# Designing a minibinder for a Brevibacillus PH domain-containing protein

The target is a PH (Pleckstrin Homology) domain-containing protein from Brevibacillus.

Target sequence: MGRSVHFGKTDFTLRLTGLHTFLALKSTITLPYQSIKHVEVGSFVPPKWMLRMPGTSLSPLNIYEGSFQYKNEWYFLSFTQTDSLLILEVEGHVKYQHVIVQLENPTEVAATLRKYVRQQKAP

Starting binder sequence: EHEVVRRFRRAMRDMAESEDDEEVKELFEEAGENVGDSLEELLDENDDDEAEEYYARNAEPFAREIADLIRRKVRERRQ

Here is the predicted structure of the unmutated complex.
């Protein structure tokens, strides 16, 4: 409970509930599959001096929730650990270039998401 | 300042005052400040009664959940 995903016909949606919504100050992020350029499961350590706009961070504990900006790129972060994160590179979205989220089953989500992204690029 | 933000900061401060572990106490205080500032900014940007009601309903429960998360993360880091 707290972070879930939905695979629509043309969009991937991340939904936050409970504490994550409270900390992120946002309950949903919707990304058209055509905007998703790279899908990875891996580690992410936030850069120093990342601006909170708006977001919540407690960096000694690797807690990041919400919207952040670094070097003129917008990040949506939602995680409390730096490993095993779903990492999305996004182009053409109205706001975010990076979406990085902790999920219970990131490898399965990544595989499914890659399938939908491939289908949008075919034929 | 919005009333829910004052309630949230108060709850984090009260828990910090009761906390024996000095690092955990400092993190509770930092959380009260950082989350409180962010919530105030969000509520200032959004004149949405449903959002304000949601936060007002959950200020103290979420402060307790944040405290529990902080305690768990500190414990994990010390291992």
């Amino acid at each position: 409970m707290g972070r879930s995903v939905h695979f629509g016909k043309t969009d991937f949606t991340l939904r936050l509930t409970g504490l994550h919504t409270f900390l992120a100050l946002k309950s949903t992020i919707t990304l058209p599959y055509q905007s998703i350029k790279h899908v990875e499961v891996g580690s992410f350590v936030p850069p120093k001096w990342m601006l909170r706009m708006p977001g919540t961070s407690l960096s000694p504990l690797n807690i990041y929730e919400g919207s952040f900006q670094y070097k003129n790129e917008w990040y949506f972060l939602s995680f409390t650990q730096t490993d095993s994160l779903l990492i999305l590179e996004v182009e053409g979205h109205v706001k975010y270039q990076h979406v990085i989220v902790q999920l219970e089953n990131p490898t399965e989500v990544a595989a499914t998401l890659r399938k939908y992204v491939r289908q949008q690029k075919a034929p | 300042e919005h009333e829910v933000v004052r309630r949230f900061r108060r709850a984090m401060r009260d828990m910090a005052e009761s906390e024996d572990d000095e690092e955990v106490k400092e993190l509770f205080e930092e959380a009260g400040e950082n989350v409180g500032d962010s919530l105030e900014e969000l509520l200032d940007e959004n004149d949405d009664d449903e959002a304000e009601e949601y936060y007002a309903r959950n200020a103290e429960p979420f402060a307790r959940e944040i405290a529990d998360l902080i305690r768990r993360k500190v414990r994990e880091r010390r291992q």

All structures and binding outcomes here are computed predictions, untested by experiment.

## Round 1

Problem: In the binder's second helix, L27 touches target L61, S38 hydrogen-bonds to target R52 and the G55 backbone, and L42 rests against target L25. Do L27F, S38N and L42G together favour or disfavour predicted complex formation?

Solution: They strongly favour it, and this variant becomes the parent sequence. F27 covers target P60 as well as L61, while G42 nearly lets go of target L25. N38 lies against target P54 and G55, hydrogen-bonding to T56 and the L23 and G55 backbones. Binder Y55 also gains a bond to the target's T21 backbone. Broader nonpolar contact and new hydrogen bonds may both help, but no substitution can take the credit alone.

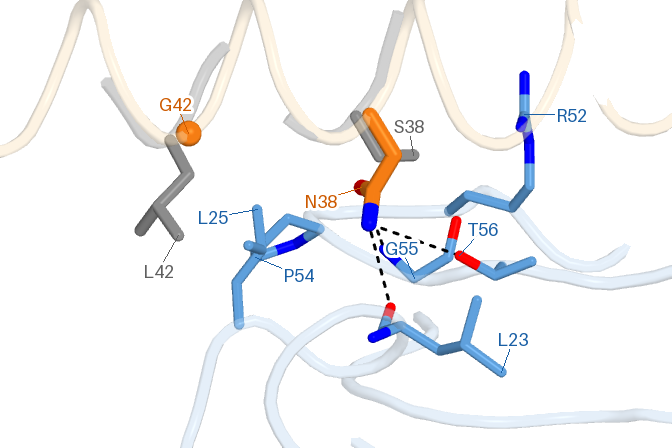
S38N and L42G near target L23, L25, R52 and G55, with old side chains gray, new ones orange and target residues blue. Throughout, dashed lines are the polar contacts of just the one model drawn; the text goes by what most predictions agree on, which may be fewer bonds.

## Round 2

Problem: I66, in the binder's third helix, contacts target L19 and L23. How does I66Q alter the modelled interaction?

Solution: The interaction is diminished, so the parent sequence stays. Q66 keeps target L19 but loses L23, and its polar amide probably suits these leucines poorly.

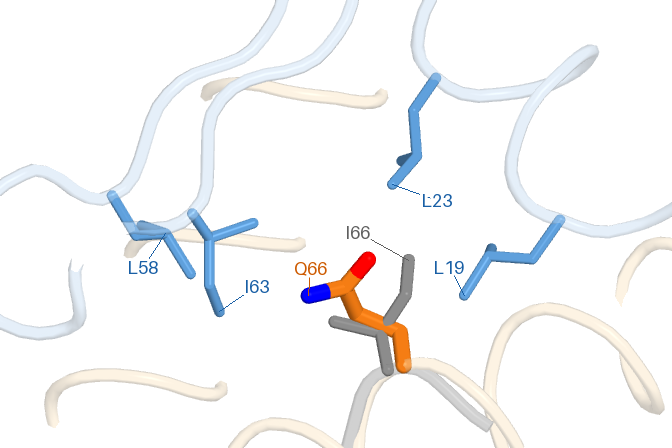
I66Q beside target L19, L23, L58 and I63.

## Round 3

Problem: F8, in the binder's first helix, touches target F22; N34, in the second, bonds to the target's S57 backbone; and I66 meets target L19 and L23. Rate F8L, N34W and I66S together as positive, negative or null for predicted affinity.

Solution: Strongly negative, most likely. L8 still reaches target F22, and W34 lies along target P54, G55 and T56, bonding to the G55 backbone. However, S66 only grazes the target, and binder N38 loses its backbone bonds. Lost nonpolar contact and crowding by tryptophan are both plausible causes.

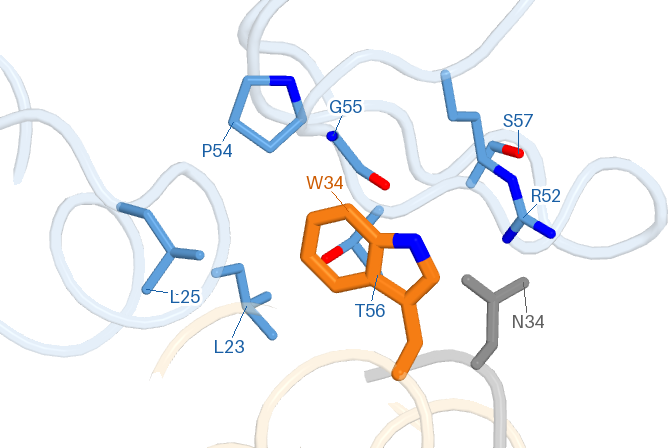
N34W with target P54, G55, T56 and S57.

## Round 4

Problem: Binder N38 hydrogen-bonds to target T56 and the L23 and G55 backbones. Is the N38Y variant expected to retain less affinity than the parent sequence?

Solution: Yes, it is predicted to retain less. Y38 bonds to the target's L23 and A24 backbones and touches L25, P54, G55 and T56. The bonds to G55 and T56 disappear, however, and binder V35 loses target F22 and L23. The ring may be too bulky to let this helix sit as before.

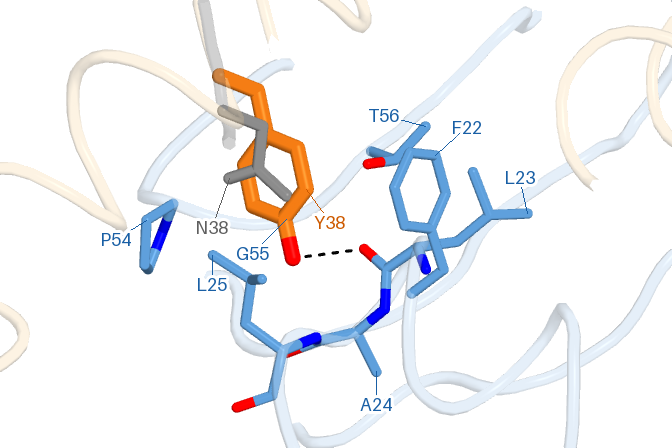
N38Y among target L23, A24, L25, G55 and T56.

## Round 5

Problem: In the binder's second helix, A31 grazes target L58 and N38 bonds to target L23, G55 and T56. In the third, Y55 touches target F22 and L25 and bonds to the T21 backbone. Is modelled complex formation favoured or disfavoured by A31H, N38Y and Y55Q?

Solution: Heavily disfavoured. The binder cannot be placed reliably on the target, so there are no contacts to interpret. N38Y alone costs less, suggesting that at least one of the other substitutions adds harm.

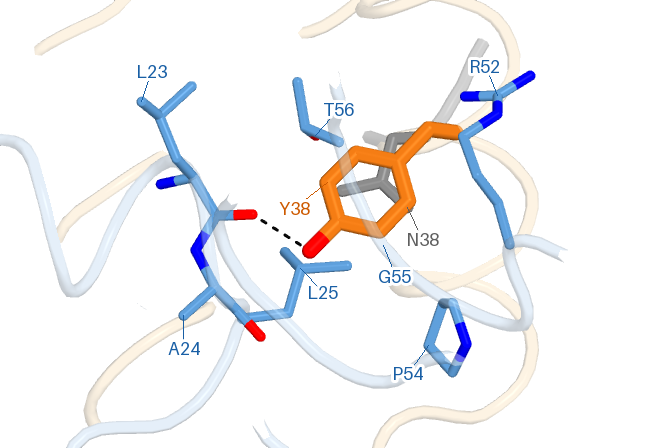
N38Y with target L23, R52, G55 and T56.

## Round 6

Problem: Binder F27 covers target P60 and L61, while binder Y55 engages target T21, F22 and L25. State how F27H with Y55M alters the predicted interaction.

Solution: It is diminished. H27 retains target P60 and L61, and M55 retains target F22 and L25, but the bond to the T21 backbone goes. The missing hydroxyl or histidine's greater polarity could be responsible, despite some new contacts elsewhere.

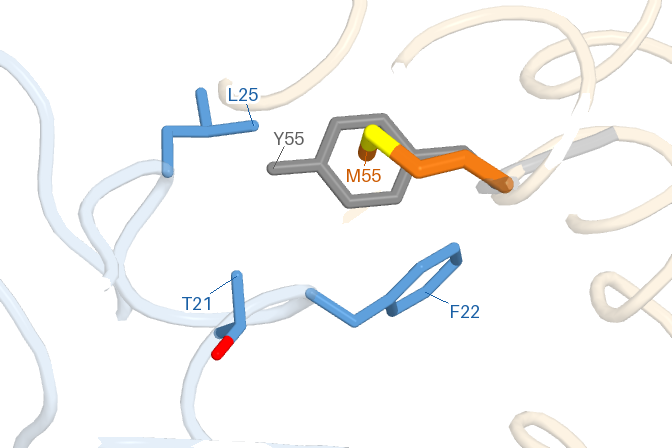
Y55M beside target T21, F22 and L25.

## Round 7

Problem: E30, in the binder's second helix, touches target L58. In the third, Y54 skims target G18 and T21, and I70 contacts target L58 and L61. Are E30N, Y54V and I70V together positive, negative or null for computed affinity?

Solution: Most likely negative, by a wide margin. N30 hardly reaches target L58, V54 has no lasting contact, and V70 keeps only target L61. Each side chain is smaller, and uncovering L58 probably contributes to the loss.

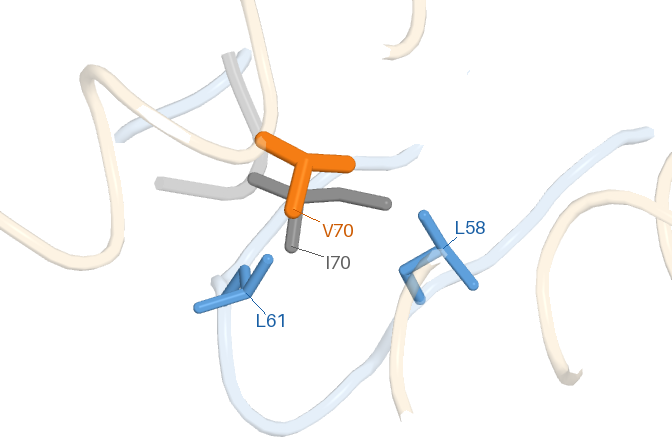
I70V next to target L58 and L61.

## Round 8

Problem: Binder E30 touches target L58. In the binder's third helix, F62 lies over target G18, L19 and F22, and E65 touches L19. Does a variant with E30A, F62L and E65H retain less predicted affinity than the parent sequence?

Solution: Yes, far less. A30 only brushes target L58, L62 loses target G18, and H65 stays against target L19. Reduced coverage of the target is a likely cause, though the individual effects cannot be separated.

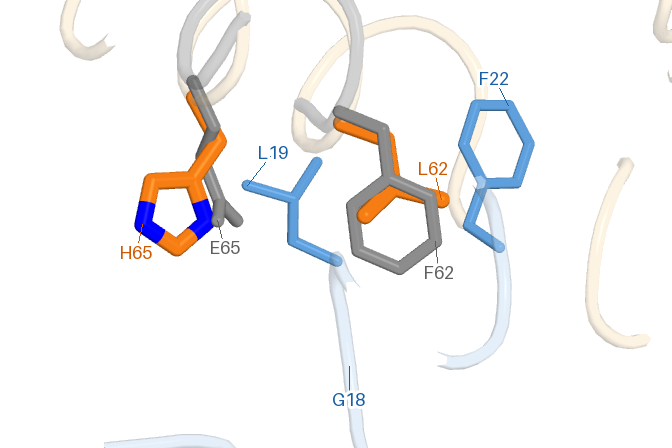
F62L and E65H with target G18, L19 and F22.

## Round 9

Problem: The ring of binder F27 rests on target P60 and L61. Does F27G favour or disfavour complex formation in the prediction?

Solution: Formation is disfavoured. G27 makes no persistent contact with the target. The ring thus appears to bury useful nonpolar surface, although glycine may also loosen the helix.

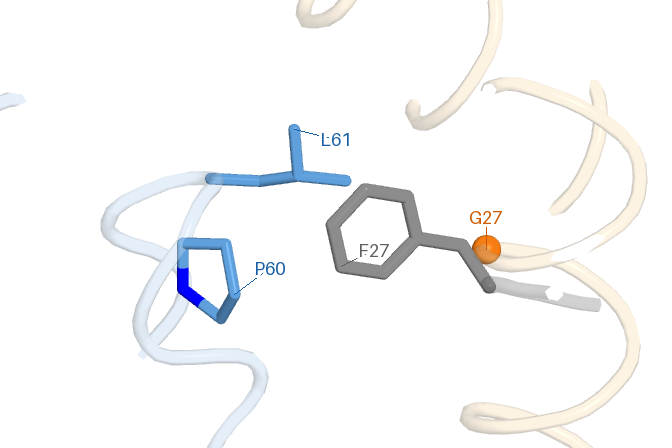
F27G beside target P60 and L61.

## Round 10

Problem: Binder F62 spans target G18, L19 and F22, and binder E65 leans on L19. What do F62L and E65L do to the modelled interaction?

Solution: They greatly diminish it. Both leucines touch target L19, and L62 keeps F22, but G18 is again uncovered. F62L is shared with round 8, which casts suspicion on it, yet both variants also replace binder E65.

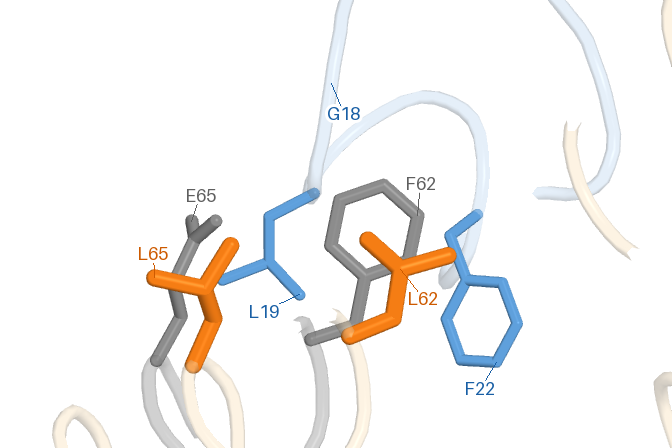
F62L and E65L near target G18, L19 and F22.

## Round 11

Problem: In the binder's third helix, Y55 engages target T21, F22 and L25, and V74 touches target L61. Rate Y55H with V74E as positive, negative or null for expected affinity.

Solution: Very negative, in all likelihood. H55 keeps only target F22, and E74 scarcely meets target L61. Binder N38 and R77 lose their bonds to the target's L23 and P60 backbones, respectively. A shorter ring and a charge beside leucine may each carry a cost.

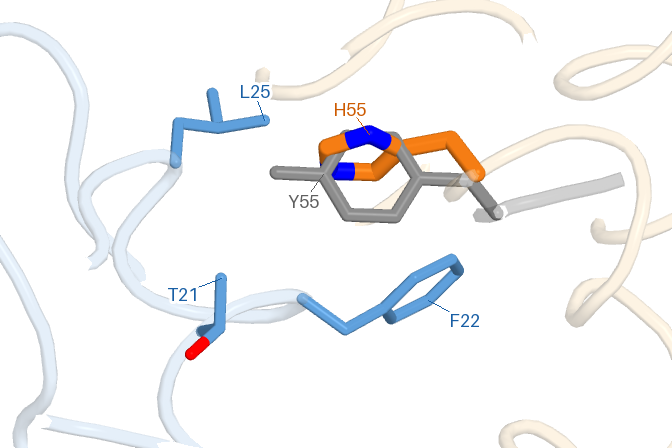
Y55H with target T21, F22 and L25.

## Round 12

Problem: Binder F62 sits against target G18, L19 and F22. Does the F62M variant hold less computed affinity than the parent sequence?

Solution: Yes, it holds less. M62 keeps target L19 and F22 but misses G18. Glycine leaves its backbone exposed, and a flat ring probably covers that surface better than a flexible chain does.

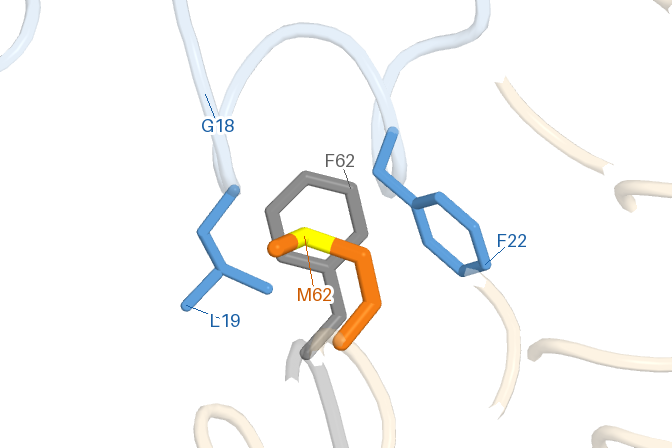
F62M beside target G18, L19 and F22.

## Round 13

Problem: Binder E30 touches target L58, N38 bonds to target L23, G55 and T56, and F62 covers target G18, L19 and F22. Is predicted complex formation favoured or disfavoured by E30F, N38R and F62W?

Solution: Disfavoured. F30 and W62 preserve their predecessors' contacts, but R38 merely touches target G55, without hydrogen bonds. Binder V35 loses target F22 and L23, and binder Y55 loses its bond to target T21. The contacts point toward N38R, though it is not tested alone.

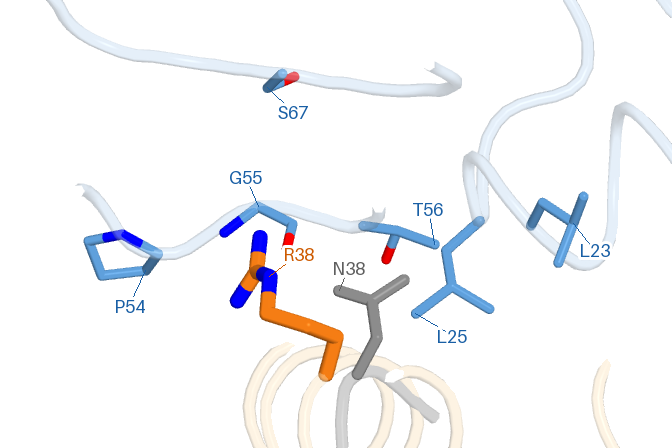
N38R among target L23, P54, G55 and T56.

## Round 14

Problem: Binder N38 lies against target P54 and G55 and bonds to L23, G55 and T56. State how N38I alters the computed interaction.

Solution: The interaction is diminished. I38 contacts target R52, P54 and G55, but its side chain cannot form hydrogen bonds. This stretch of target backbone seems to prefer a polar partner.

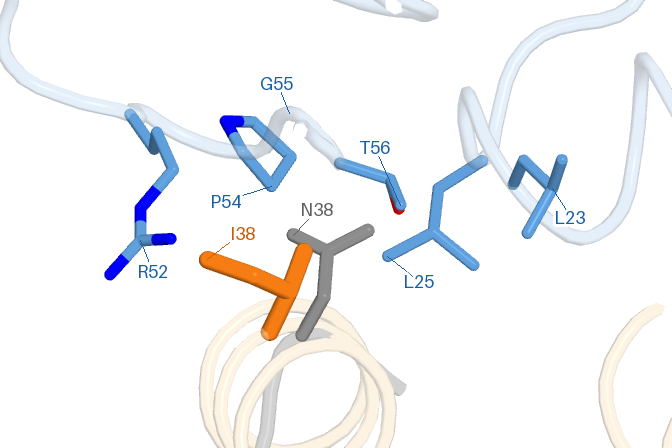
N38I near target R52, P54, G55 and T56.

## Round 15

Problem: Binder F8 touches target F22, N34 bonds to the target's S57 backbone, and L69, in the third helix, contacts target I63 and T80. Is the combination of F8Y, N34Y and L69A positive, negative or null for modelled affinity?

Solution: Sharply negative, most likely. Y8 keeps target F22, and Y34 touches target R52 and bonds to S57. A69 falls out of contact, and binder R77 loses its bond to target P60. The gap left by leucine is a plausible contributor, but the tyrosines may share the blame.

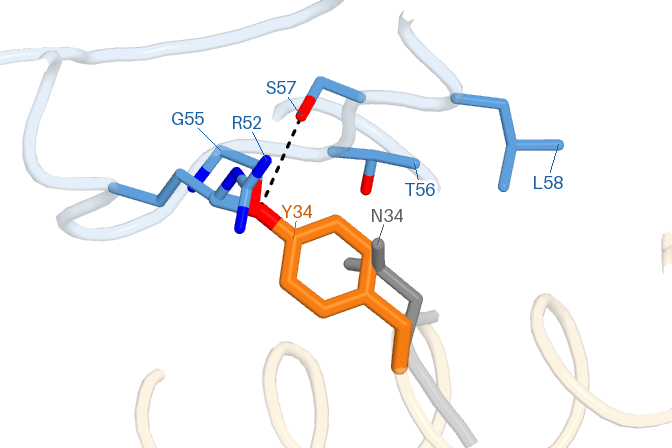
N34Y beside target R52 and S57.

## Round 16

Problem: Binder N38 hydrogen-bonds to target T56 and the backbones of L23 and G55. Does the N38Q variant retain less predicted affinity than the parent sequence?

Solution: Yes, it retains less. Q38 touches target R52, G55 and T56 and bonds to the T56 backbone, but no longer to L23 or G55. The extra methylene probably carries the amide past its best position.

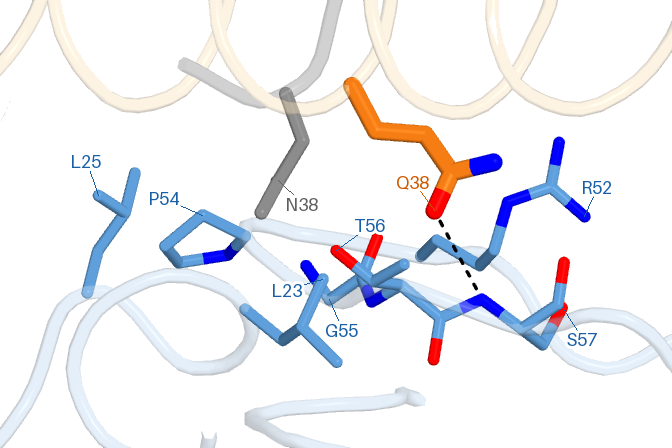
N38Q with target L23, R52, G55 and T56.

## Round 17

Problem: In the binder's second helix, N34 bonds to the target's S57 backbone and L39 touches target F22. Do N34Q and L39V favour or disfavour modelled complex formation?

Solution: They strongly favour it, and both enter the parent sequence. Q34 keeps the S57 bond while also lying against target R52 and hydrogen-bonding to it. V39 touches target F22 and L25. Binder N38 gives up its bonds to target L23 and T56 but keeps the one to G55. Glutamine's longer reach may explain the gain, though its effect cannot be separated from valine's.

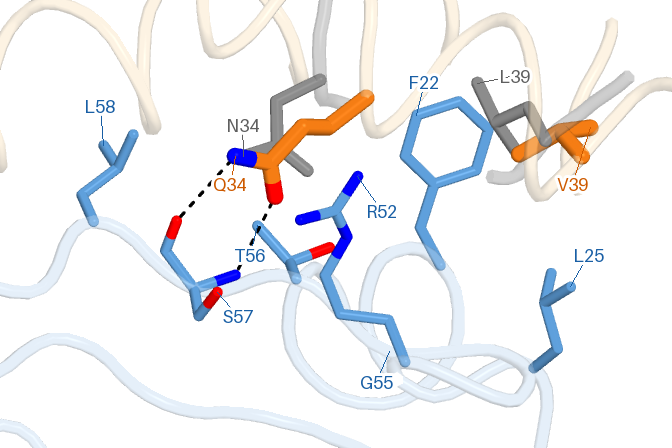
N34Q and L39V with target F22, L25, R52 and S57.

## Round 18

Problem: Binder F62 covers target G18, L19 and F22, and binder I66 meets target L19 and L23. How do F62N and I66L alter the predicted interaction?

Solution: It is greatly diminished, and neither substitution is kept. L66 has the same partners as isoleucine, while N62 loses target G18. A small amide probably replaces the ring poorly beside target L19 and F22, although leucine's different shape could matter too.

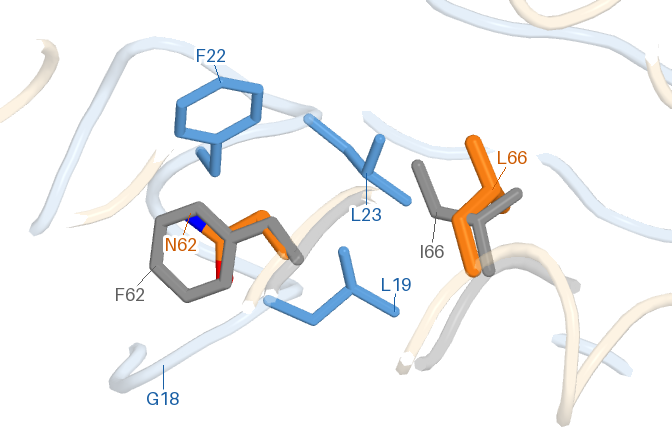
F62N and I66L near target G18, L19, F22 and L23.

## Round 19

Problem: G42, in the binder's second helix, makes only glancing contact with target L25. Rate G42Y as positive, negative or null for predicted affinity.

Solution: Positive, most likely, and the substitution is kept. Y42 settles against target L25. Its ring presumably buries nonpolar surface that glycine leaves open, and replacing glycine may also steady the helix.

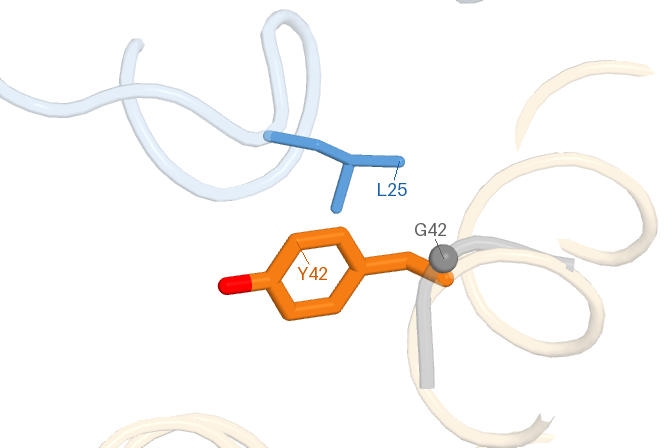
G42Y beside target L25.

## What the target wants from a binder

The best design overall comes from round 19. It carries L27F, N34Q, S38N, L39V and L42Y relative to the start, and its confidently predicted interface ranks far above the original.

Final binder sequence: EHEVVRRFRRAMRDMAESEDDEEVKEFFEEAGEQVGDNVEEYLDENDDDEAEEYYARNAEPFAREIADLIRRKVRERRQ

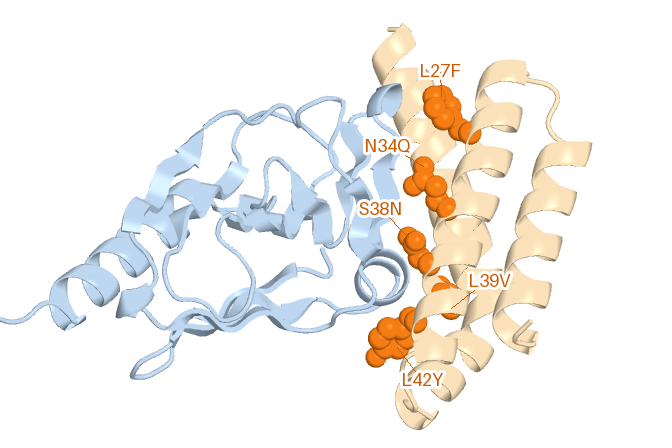
The final complex, with the target pale blue, the binder pale orange and side chains that differ from the start as orange spheres.

The predictions favour broad nonpolar coverage from the binder's second and third helices. Around target G18, L19, F22 and L23, they prefer an aromatic ring at binder position 62 and a hydrophobic side chain at 66, with binder F8, V35 and V39 also in contact. Binder Y42 and Y55 cover target L25. Around target L58, P60, L61 and I63, they favour binder F27 alongside L69, I70 and V74. Single substitutions support F27, Y42, F62 and I66, whereas the case for Y55, L69, I70 and V74 rests on combined changes.

Between these patches, the predictions favour amides of the right length. Binder N38 bonds to the target's G55 backbone, and binder Q34, introduced together with V39, bridges target R52 and the S57 backbone.

They argue against longer or nonpolar side chains at binder position 38, glycine at 27 or 42, a polar residue at 66, and removal of the ring at 62. Combinations that shrink the third helix's nonpolar contact residues, or put a charge among them, also fare poorly.